# Designing a nanobody against a Burkholderiaceae DUF3658 domain-containing protein

Target sequence: MTSRQEQAVQSLNAAQLQQIDEAIMRNVISNWRKVSRVVGTALVENSEHIKDIPDLFYAQRIGMLAAAGKLEITGDALDIRHTEVRLPTKA

Starting nanobody, numbered sequentially along the chain: QVQLQESGGGLVQAGGSLRLSCAASGNIDSLGFLGWYRQAPGKEREFVAAIFEDEPPLYADSVKGRFTISRDNAKNTVYLQMNSLKPEDTAVYYCASGFTGYWGQGTQVTVSS

Folding the sequences together gives this model.
Amino acid sequence: MTSRQEQAVQSLNAAQLQQIDEAIMRNVISNWRKVSRVVGTALVENSEHIKDIPDLFYAQRIGMLAAAGKLEITGDALDIRHTEVRLPTKA
Amino acid sequence: QVQLQESGGGLVQAGGSLRLSCAASGNIDSLGFLGWYRQAPGKEREFVAAIFEDEPPLYADSVKGRFTISRDNAKNTVYLQMNSLKPEDTAVYYCASGFTGYWGQGTQVTVSS
């Protein structure tokens, strides 16, 4: 991360963090989807309101959302080219 | 390490077209996606377009229908075809990888009215 990106991450408030998670979840579908696509789309959707946040941070949020049971994940969220996510299947 | 080299910028009249190229070299397997960004004088850098291996490209609303991103895997090169250019498209255009922060040096596009 650049110094500008580090400062932006440190300055995130709870509402902005929720907006990041919401953008991620809007782009996760019932079929498997690459983490890279989810991150890229979420970044673009937030780009006017949340600036300088690196895609790696969005990938970390995907990992945290998966750990919280909000989405299913096939591997390491930081392996964005190969790892896939989807909405949880019903019990 | 990944190196990105942009080319194809220039001066063009409004309504004209340009094609930008981004040649990638080095360890390109570590890239999550490749895209184009631009920065006009006095403005923040903004997203233009991104290309993915197995999904349709993504475009900023301001360029949809006018710009097309494509990839030549044999050359490890990403292209941005810019049609119907407007003075508002004047900027330095950067090729970038989203995950590693690798950026090219930029190529100037100037659209005169």
């Amino acid at each position: 991360m650049t110094s500008r990106q580090e400062q932006a991450v440190q300055s995130l408030n709870a509402a902005q963090l929720q907006q990041i998670d919401e953008a991620i979840m809007r782009n996760v579908i019932s079929n498997w989807r690459k983490v890279s696509r989810v991150v890229g789309t979420a970044l673009v959707e937030n780009s006017e309101h949340i600036k300088d946040i690196p895609d790696l941070f969005y990938a970390q949020r995907i990992g945290m959302l998966a750990a919280a049971g909000k989405l299913e994940i096939t591997g390491d969220a930081l392996d964005i080219r190969h790892t896939e996510v989807r909405l949880p299947t019903k019990a | 390490q990944v190196q990105l080299q942009e080319s194809g910028g220039g001066l063009v009249q409004a309504g004209g077209s340009l094609r930008l190229s981004c040649a990638a070299s080095g360890n390109i397997d570590s890239l999550g996606f490749l895209g184009w960004y631009r920065q006009a004088p006095g403005k923040e850098r903004e997203f233009v377009a991104a290309i993915f291996e197995d999904e349709p490209p993504l475009y900023a609303d301001s360029v949809k229908g006018r710009f097309t991103i494509s990839r030549d895997n044999a050359k490890n090169t990403v292209y941005l075809q810019m049609n119907s250019l407007k003075p508002e498209d004047t900027a330095v255009y950067y090729c970038a990888s989203g995950f590693t922060g690798y950026w090219g040096q930029g190529t100037q596009v100037t659209v005169s009215s």

All structures and binding effects here are model predictions, and experiments might show otherwise.

## Glutamate 55 to aspartate, glycine 98 to arginine, phenylalanine 99 to isoleucine

In the binder's CDR2, Glu55 forms salt bridges with target Arg33 and Arg37. In CDR3, Gly98 grazes target Asp55, while Phe99 packs against target Val39, Asp55 and Leu56. The mutant scores far below the starting design, which remains the incumbent. It cannot be placed reliably on the target. Shortening the acid and removing the ring could each weaken a contact.

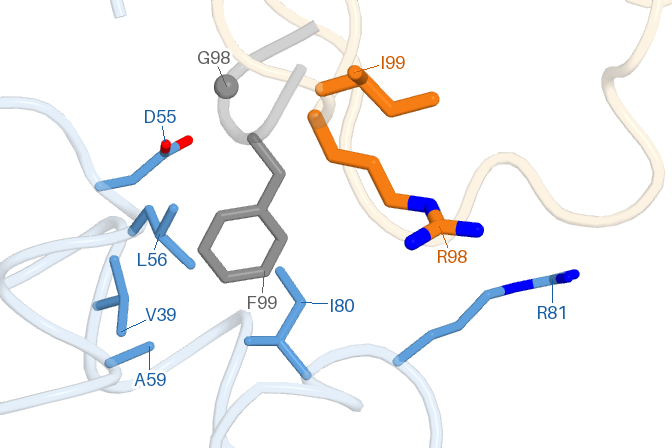
Phenylalanine 99 to isoleucine and glycine 98 to arginine, overlaid on the earlier pose near target Val39, Asp55 and Leu56, with old side chains gray, new ones orange and target residues blue. Here and below, any dashes link polar atoms that lie close in one sampled model; the text counts only contacts that most of the models share.

## Leucine 58 to asparagine, phenylalanine 99 to histidine

The binder's Leu58, in CDR2, rests on target Thr41 and Val44, and Phe99 on target Val39, Asp55 and Leu56. These swaps are predicted to be strongly deleterious and are dropped. No dependable pose emerges, perhaps because both put polar groups against largely nonpolar surfaces.

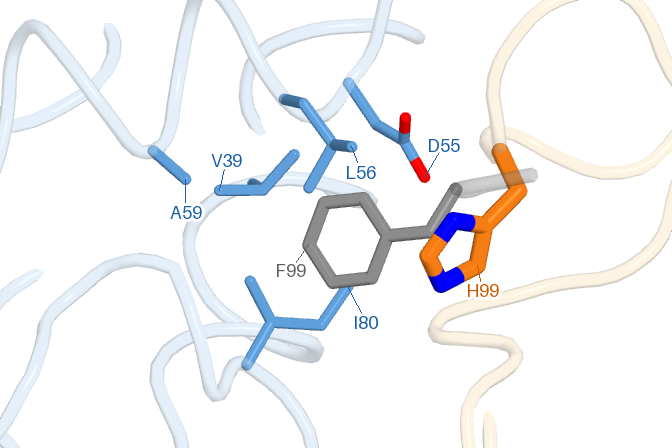
Phenylalanine 99 to histidine, with target Val39, Asp55 and Leu56.

## Glycine 32 to leucine, glutamate 55 to asparagine, proline 56 to isoleucine

The binder's Gly32, in CDR1, skims target Ser36 and Ile80. Its Glu55 pairs with target Arg33 and Arg37, and Pro56 makes a backbone hydrogen bond to that same Arg37. The combination is expected to hurt, so the incumbent stays. The pose is uncertain, though losing a charge beside two arginines is a plausible cost.

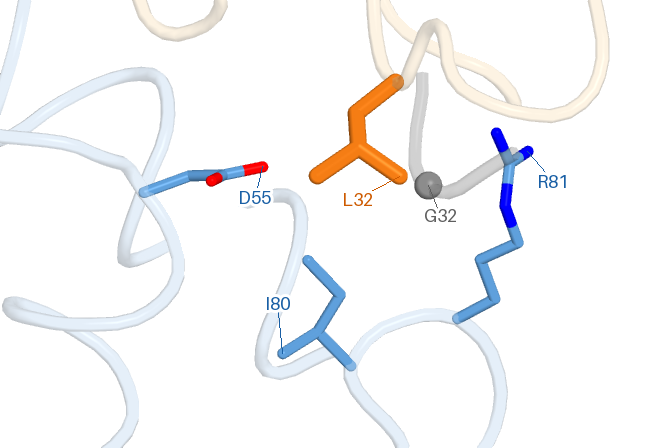
Glycine 32 to leucine, with target Asp55, Ile80 and Arg81.

## Glycine 32 to asparagine, phenylalanine 99 to histidine

Binder Gly32 has only faint contact with target Ser36 and Ile80, whereas Phe99 is seated against target Val39, Asp55 and Leu56. This mutant scores below the incumbent and cannot be docked reliably. Both mutants with His99 have lost, suggesting that the site prefers a nonpolar ring, although neither isolates the swap.

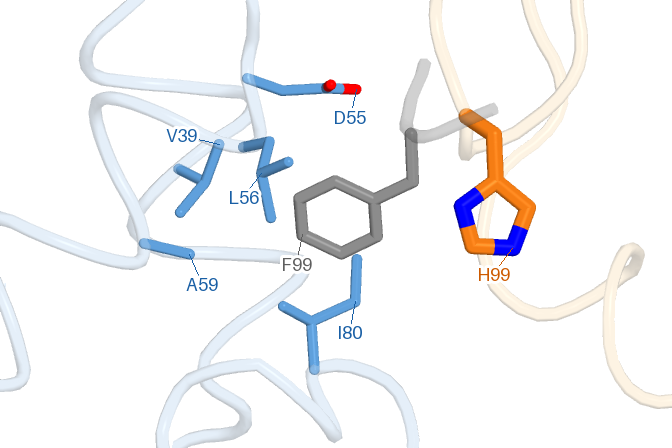
Phenylalanine 99 to histidine, overlaid on the earlier pose near target Val39, Asp55 and Leu56.

## Serine 30 to leucine, glycine 32 to glutamate, phenylalanine 52 to tryptophan

In the binder's CDR1, Ser30 has no lasting contact and Gly32 skims target Ser36 and Ile80. Phe52, in CDR2, lies against target Ser36, Arg37 and Gly40 on a helix. Together the swaps are expected to help, and the mutant becomes the incumbent.

The binder shifts. Its Trp52 packs on target Ser36 and Arg37 and hydrogen-bonds to the serine. Leu30 brushes target Arg81, and Glu32 lightly meets target Lys34, Arg81 and His82. Binder Phe33 moves from target Gly40 to Ser36, while binder Asp29 and Glu53 lose their salt bridges to target Arg81. A larger ring able to hydrogen-bond, and an acid near basic residues, may outweigh those losses.

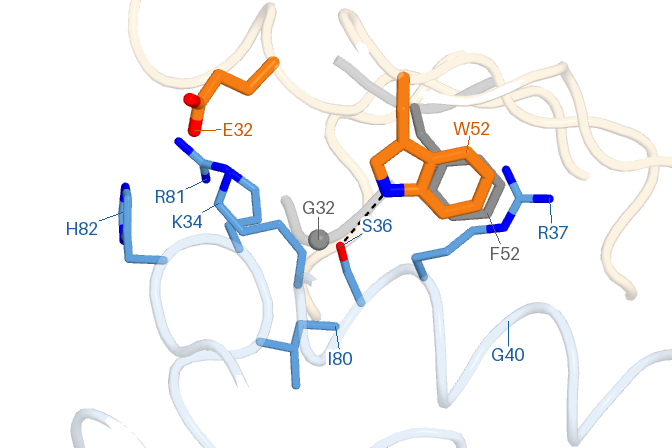
Phenylalanine 52 to tryptophan and glycine 32 to glutamate, with target Lys34, Ser36, Arg37 and Arg81.

## Aspartate 29 to glutamate, glycine 101 to arginine

Binder Asp29, in CDR1, makes a backbone hydrogen bond to target Arg81, and Gly101, in CDR3, has no consistent partner. The pair is predicted to be neutral and is not kept. Glu29 only grazes target Arg81, while Arg101 forms a salt bridge with target Asp55, so the gain and loss may cancel.

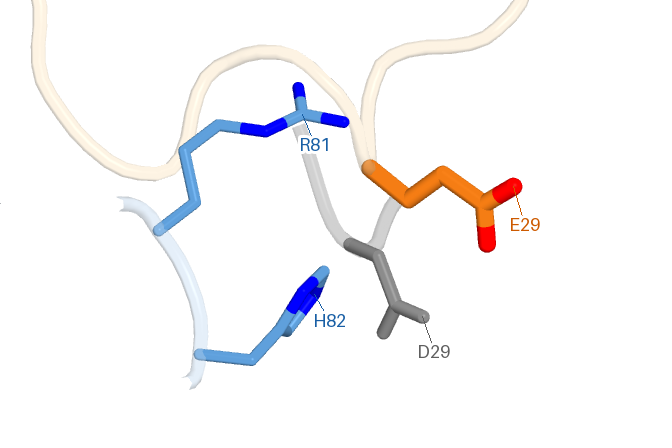
Aspartate 29 to glutamate, with target Arg81 and His82.

## Glutamate 32 to aspartate, glutamate 55 to phenylalanine, tyrosine 59 to phenylalanine

Binder Glu32 lightly touches target Lys34, Arg81 and His82. Glu55 packs on target Arg33 and Arg37, forming a salt bridge with the former, and Tyr59 brushes target Val44. Scoring far below the incumbent, the mutant is discarded. Its placement is unresolved, but shortening one acid and removing another may suit this basic region poorly.

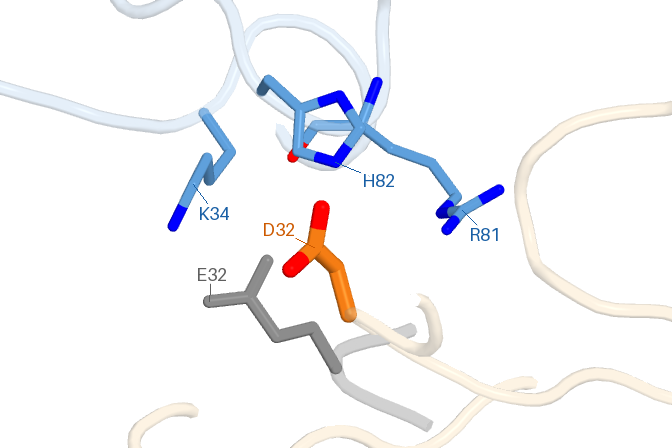
Glutamate 32 to aspartate, overlaid on the earlier pose near target Lys34, Arg81 and His82.

## Proline 56 to valine, glycine 98 to phenylalanine

The backbone of binder Pro56 hydrogen-bonds to target Arg37, and Gly98 grazes target Asp55. These swaps are predicted to be strongly beneficial, and both carry forward.

The new side chains make only light contact, Val56 with target Arg37 and Phe98 with target Val44, but the pose moves. Binder Phe33 leaves target Ser36 for Gly40 and Val44, Glu32 replaces Trp52 as the hydrogen-bond partner of that serine, and binder Glu55 loses its salt bridge to target Arg33. The benefit may come from this reseating, which gathers aromatic rings over the target helix.

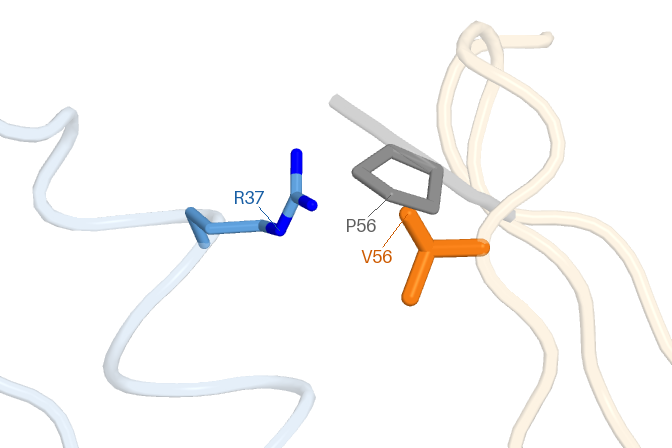
Proline 56 to valine, with target Arg37.

## Leucine 30 to isoleucine, phenylalanine 98 to threonine

Binder Leu30 brushes target Arg81, and Phe98 brushes target Val44. The changes are expected to hurt badly, so the incumbent stands. Ile30 keeps the light contact, Thr98 grazes target Leu43, and binder Glu32 even gains a salt bridge to target Arg81. These contacts do not explain the drop; the lost ring may have supported the pose.

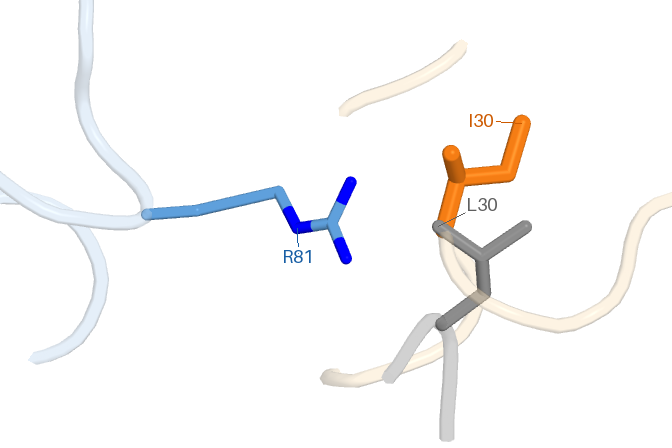
Leucine 30 to isoleucine, with target Arg81.

## Leucine 30 to glutamate, leucine 58 to lysine, phenylalanine 98 to aspartate

Binder Leu58 covers target Thr41 and Val44, while Leu30 and Phe98 lie at the edges of target Arg81 and Val44, respectively. The mutant scores far below the incumbent and has no trustworthy pose. Charges at binder positions 58 and 98 would shed water poorly beside a nonpolar valine, which may explain the result.

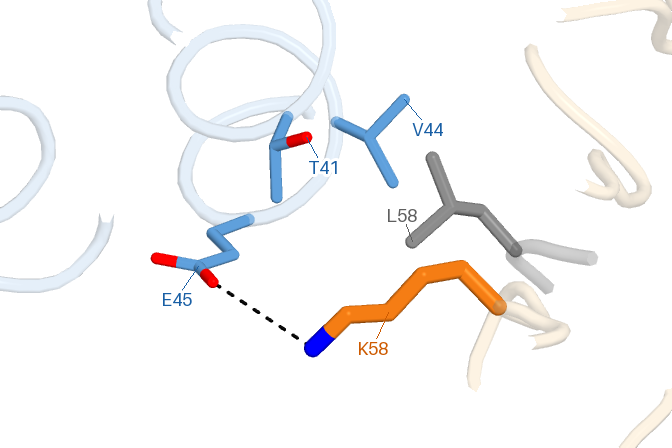
Leucine 58 to lysine, with target Thr41, Val44 and Glu45.

## Glutamate 32 to lysine, phenylalanine 33 to leucine, aspartate 54 to valine

Binder Glu32 hydrogen-bonds to target Ser36, Phe33 packs on target Gly40 and Val44, and Asp54, in CDR2, forms a salt bridge with target Arg37. The set is predicted to be highly deleterious and is rejected. The model cannot settle on a pose, possibly because three contacts are disturbed and a lysine enters basic surroundings.

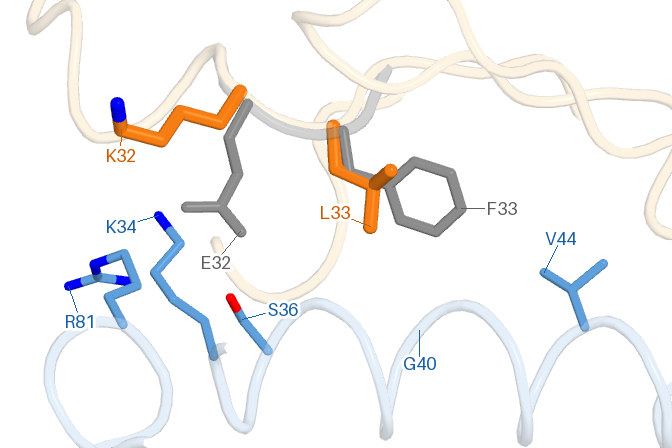
Phenylalanine 33 to leucine and glutamate 32 to lysine, overlaid on the earlier pose near target Ser36, Gly40 and Val44.

## Aspartate 54 to glutamate, valine 56 to tyrosine

Binder Asp54 pairs with target Arg37, which Val56 just reaches. This mutant scores well below the incumbent and is set aside. Glu54 pairs with target Lys34 instead, and Tyr56 packs on target Arg37. In the framework, binder Glu44 moves away from target Asp52, but Asp61 loses its backbone hydrogen bond to target Glu48 and binder Glu46 approaches that like charge. The larger side chains may unsettle the fit across the interface.

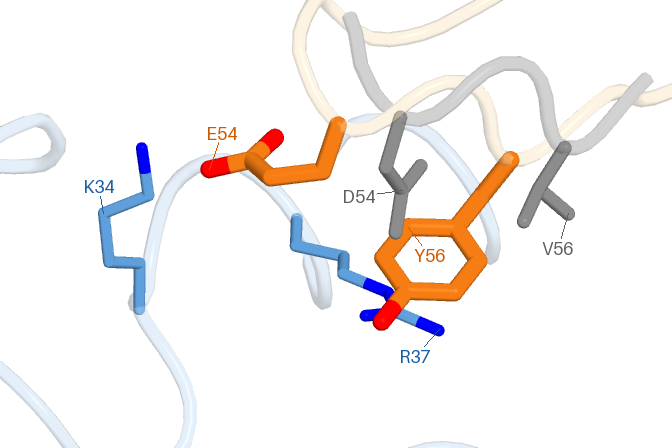
Aspartate 54 to glutamate and valine 56 to tyrosine, with target Lys34 and Arg37.

## Phenylalanine 33 to tyrosine, aspartate 54 to tryptophan, leucine 58 to phenylalanine

Binder Phe33 lies on target Gly40 and Val44, Leu58 lies on target Thr41 and Val44, and Asp54 pairs with target Arg37. The swaps are expected to hurt greatly, and none is kept. With the pose uncertain, crowding and the lost salt bridge remain possible causes.

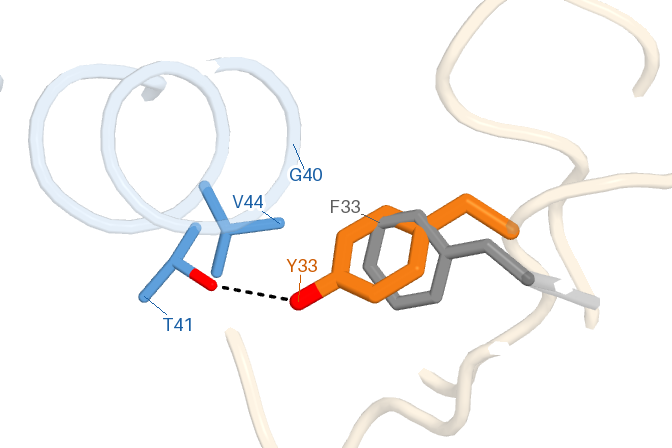
Phenylalanine 33 to tyrosine, with target Gly40, Thr41 and Val44.

## Aspartate 29 to glutamate, leucine 58 to tyrosine

Binder Asp29 now only skims target Arg81, and Leu58 rests on target Thr41 and Val44. The mutant scores above the incumbent and replaces it. Glu29 packs on target Arg81, Tyr58 retains both of the leucine's partners, and binder Phe47, in the framework, gains target Ser47. Longer reach and broader packing probably contribute, though the swaps cannot be credited separately. Glu29 appeared earlier in a neutral pair, so context may matter.

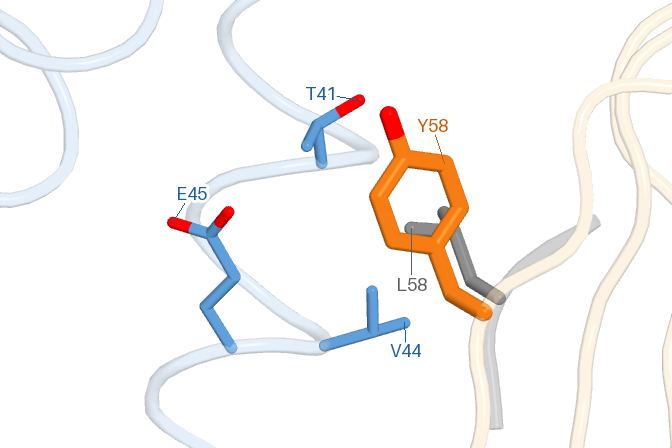
Leucine 58 to tyrosine, with target Thr41, Val44 and Glu45.

## Threonine 100 to glutamate, glycine 101 to arginine

In the binder's CDR3, Thr100 grazes target Arg81 and Gly101 has no regular contact. The pair is predicted to be severely deleterious, leaving the incumbent in place. Glu100 brushes target Asp55, and Arg101 hydrogen-bonds to the backbone of target Ile53. Binder Glu29 gains a salt bridge to target Arg81, and binder Glu44 leaves target Asp52. However, the hydrogen bonds from binder Glu32 to target Ser36 and from binder Asp61 to target Glu48 disappear. Those losses, plus the new meeting of two acids, may dominate.

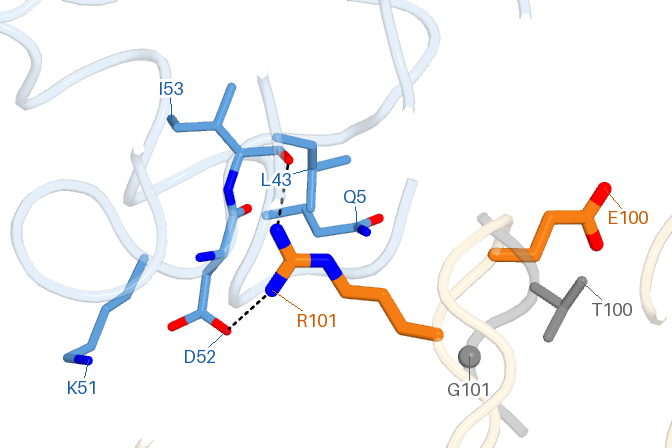
Glycine 101 to arginine and threonine 100 to glutamate, with the old binder overlaid on the new pose near target Lys51, Asp52 and Ile53.

## Glutamate 29 to aspartate, aspartate 54 to glutamate, phenylalanine 99 to histidine

Binder Glu29 packs on target Arg81, Asp54 pairs with target Arg37, and Phe99 sits against target Ser36, Gly40, Asp55 and Ile80. The mutant scores far below the incumbent, which is retained. No reliable pose results. Even these modest swaps may spoil the reach of the acids and the ring's nonpolar packing.

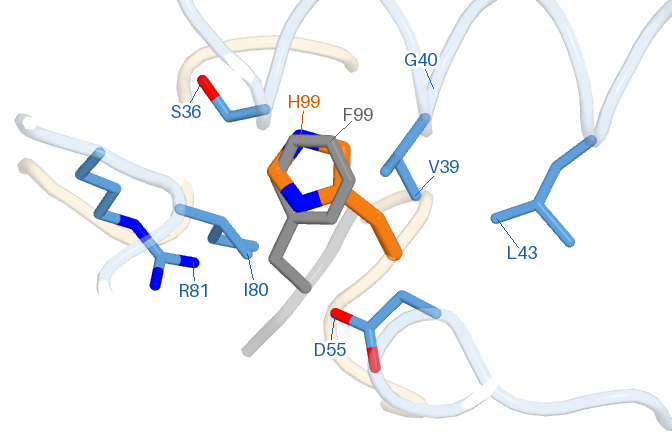
Phenylalanine 99 to histidine, with target Ser36, Gly40, Asp55 and Ile80.

## The final design and what the target favors

The best design is the mutant that introduced Tyr58. It carries Glu29, Leu30, Glu32, Trp52, Val56, Tyr58 and Phe98, scores far above the start and has a confidently predicted interface.

Final sequence: QVQLQESGGGLVQAGGSLRLSCAASGNIELLEFLGWYRQAPGKEREFVAAIWEDEVPYYADSVKGRFTISRDNAKNTVYLQMNSLKPEDTAVYYCASFFTGYWGQGTQVTVSS

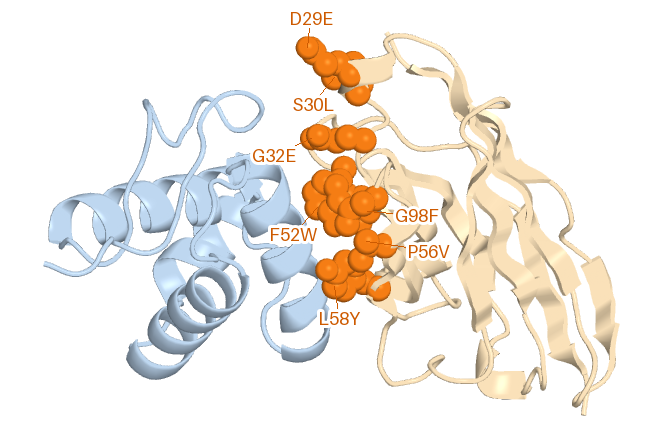
The whole final complex, with the target pale blue, the binder pale orange and side chains that differ from the start as orange spheres.

The predictions favor aromatic cover for the target helix from Ser36 to Val44. Binder Phe33, Phe47, Tyr58 and Phe98 gather around target Val44. Trp52 packs on target Arg37 and Gly40 and hydrogen-bonds to Thr41, while Phe99 spans target Ser36, Gly40, Asp55 and Ile80. Around this core, they favor acids of suitable length: binder Glu29 against target Arg81, Glu32 at target Ser36 and Asp54 paired with target Arg37.

Because every mutant combines swaps, the cautions are inferences. The predictions disfavor charged or small polar residues at binder positions 58 and 98, and replacing Phe33, Asp54, Glu55 or Phe99. Extra acids near target Glu48 and Asp55 also look unfavorable, and a new salt bridge appears to be worth little if existing packing or hydrogen bonds are lost.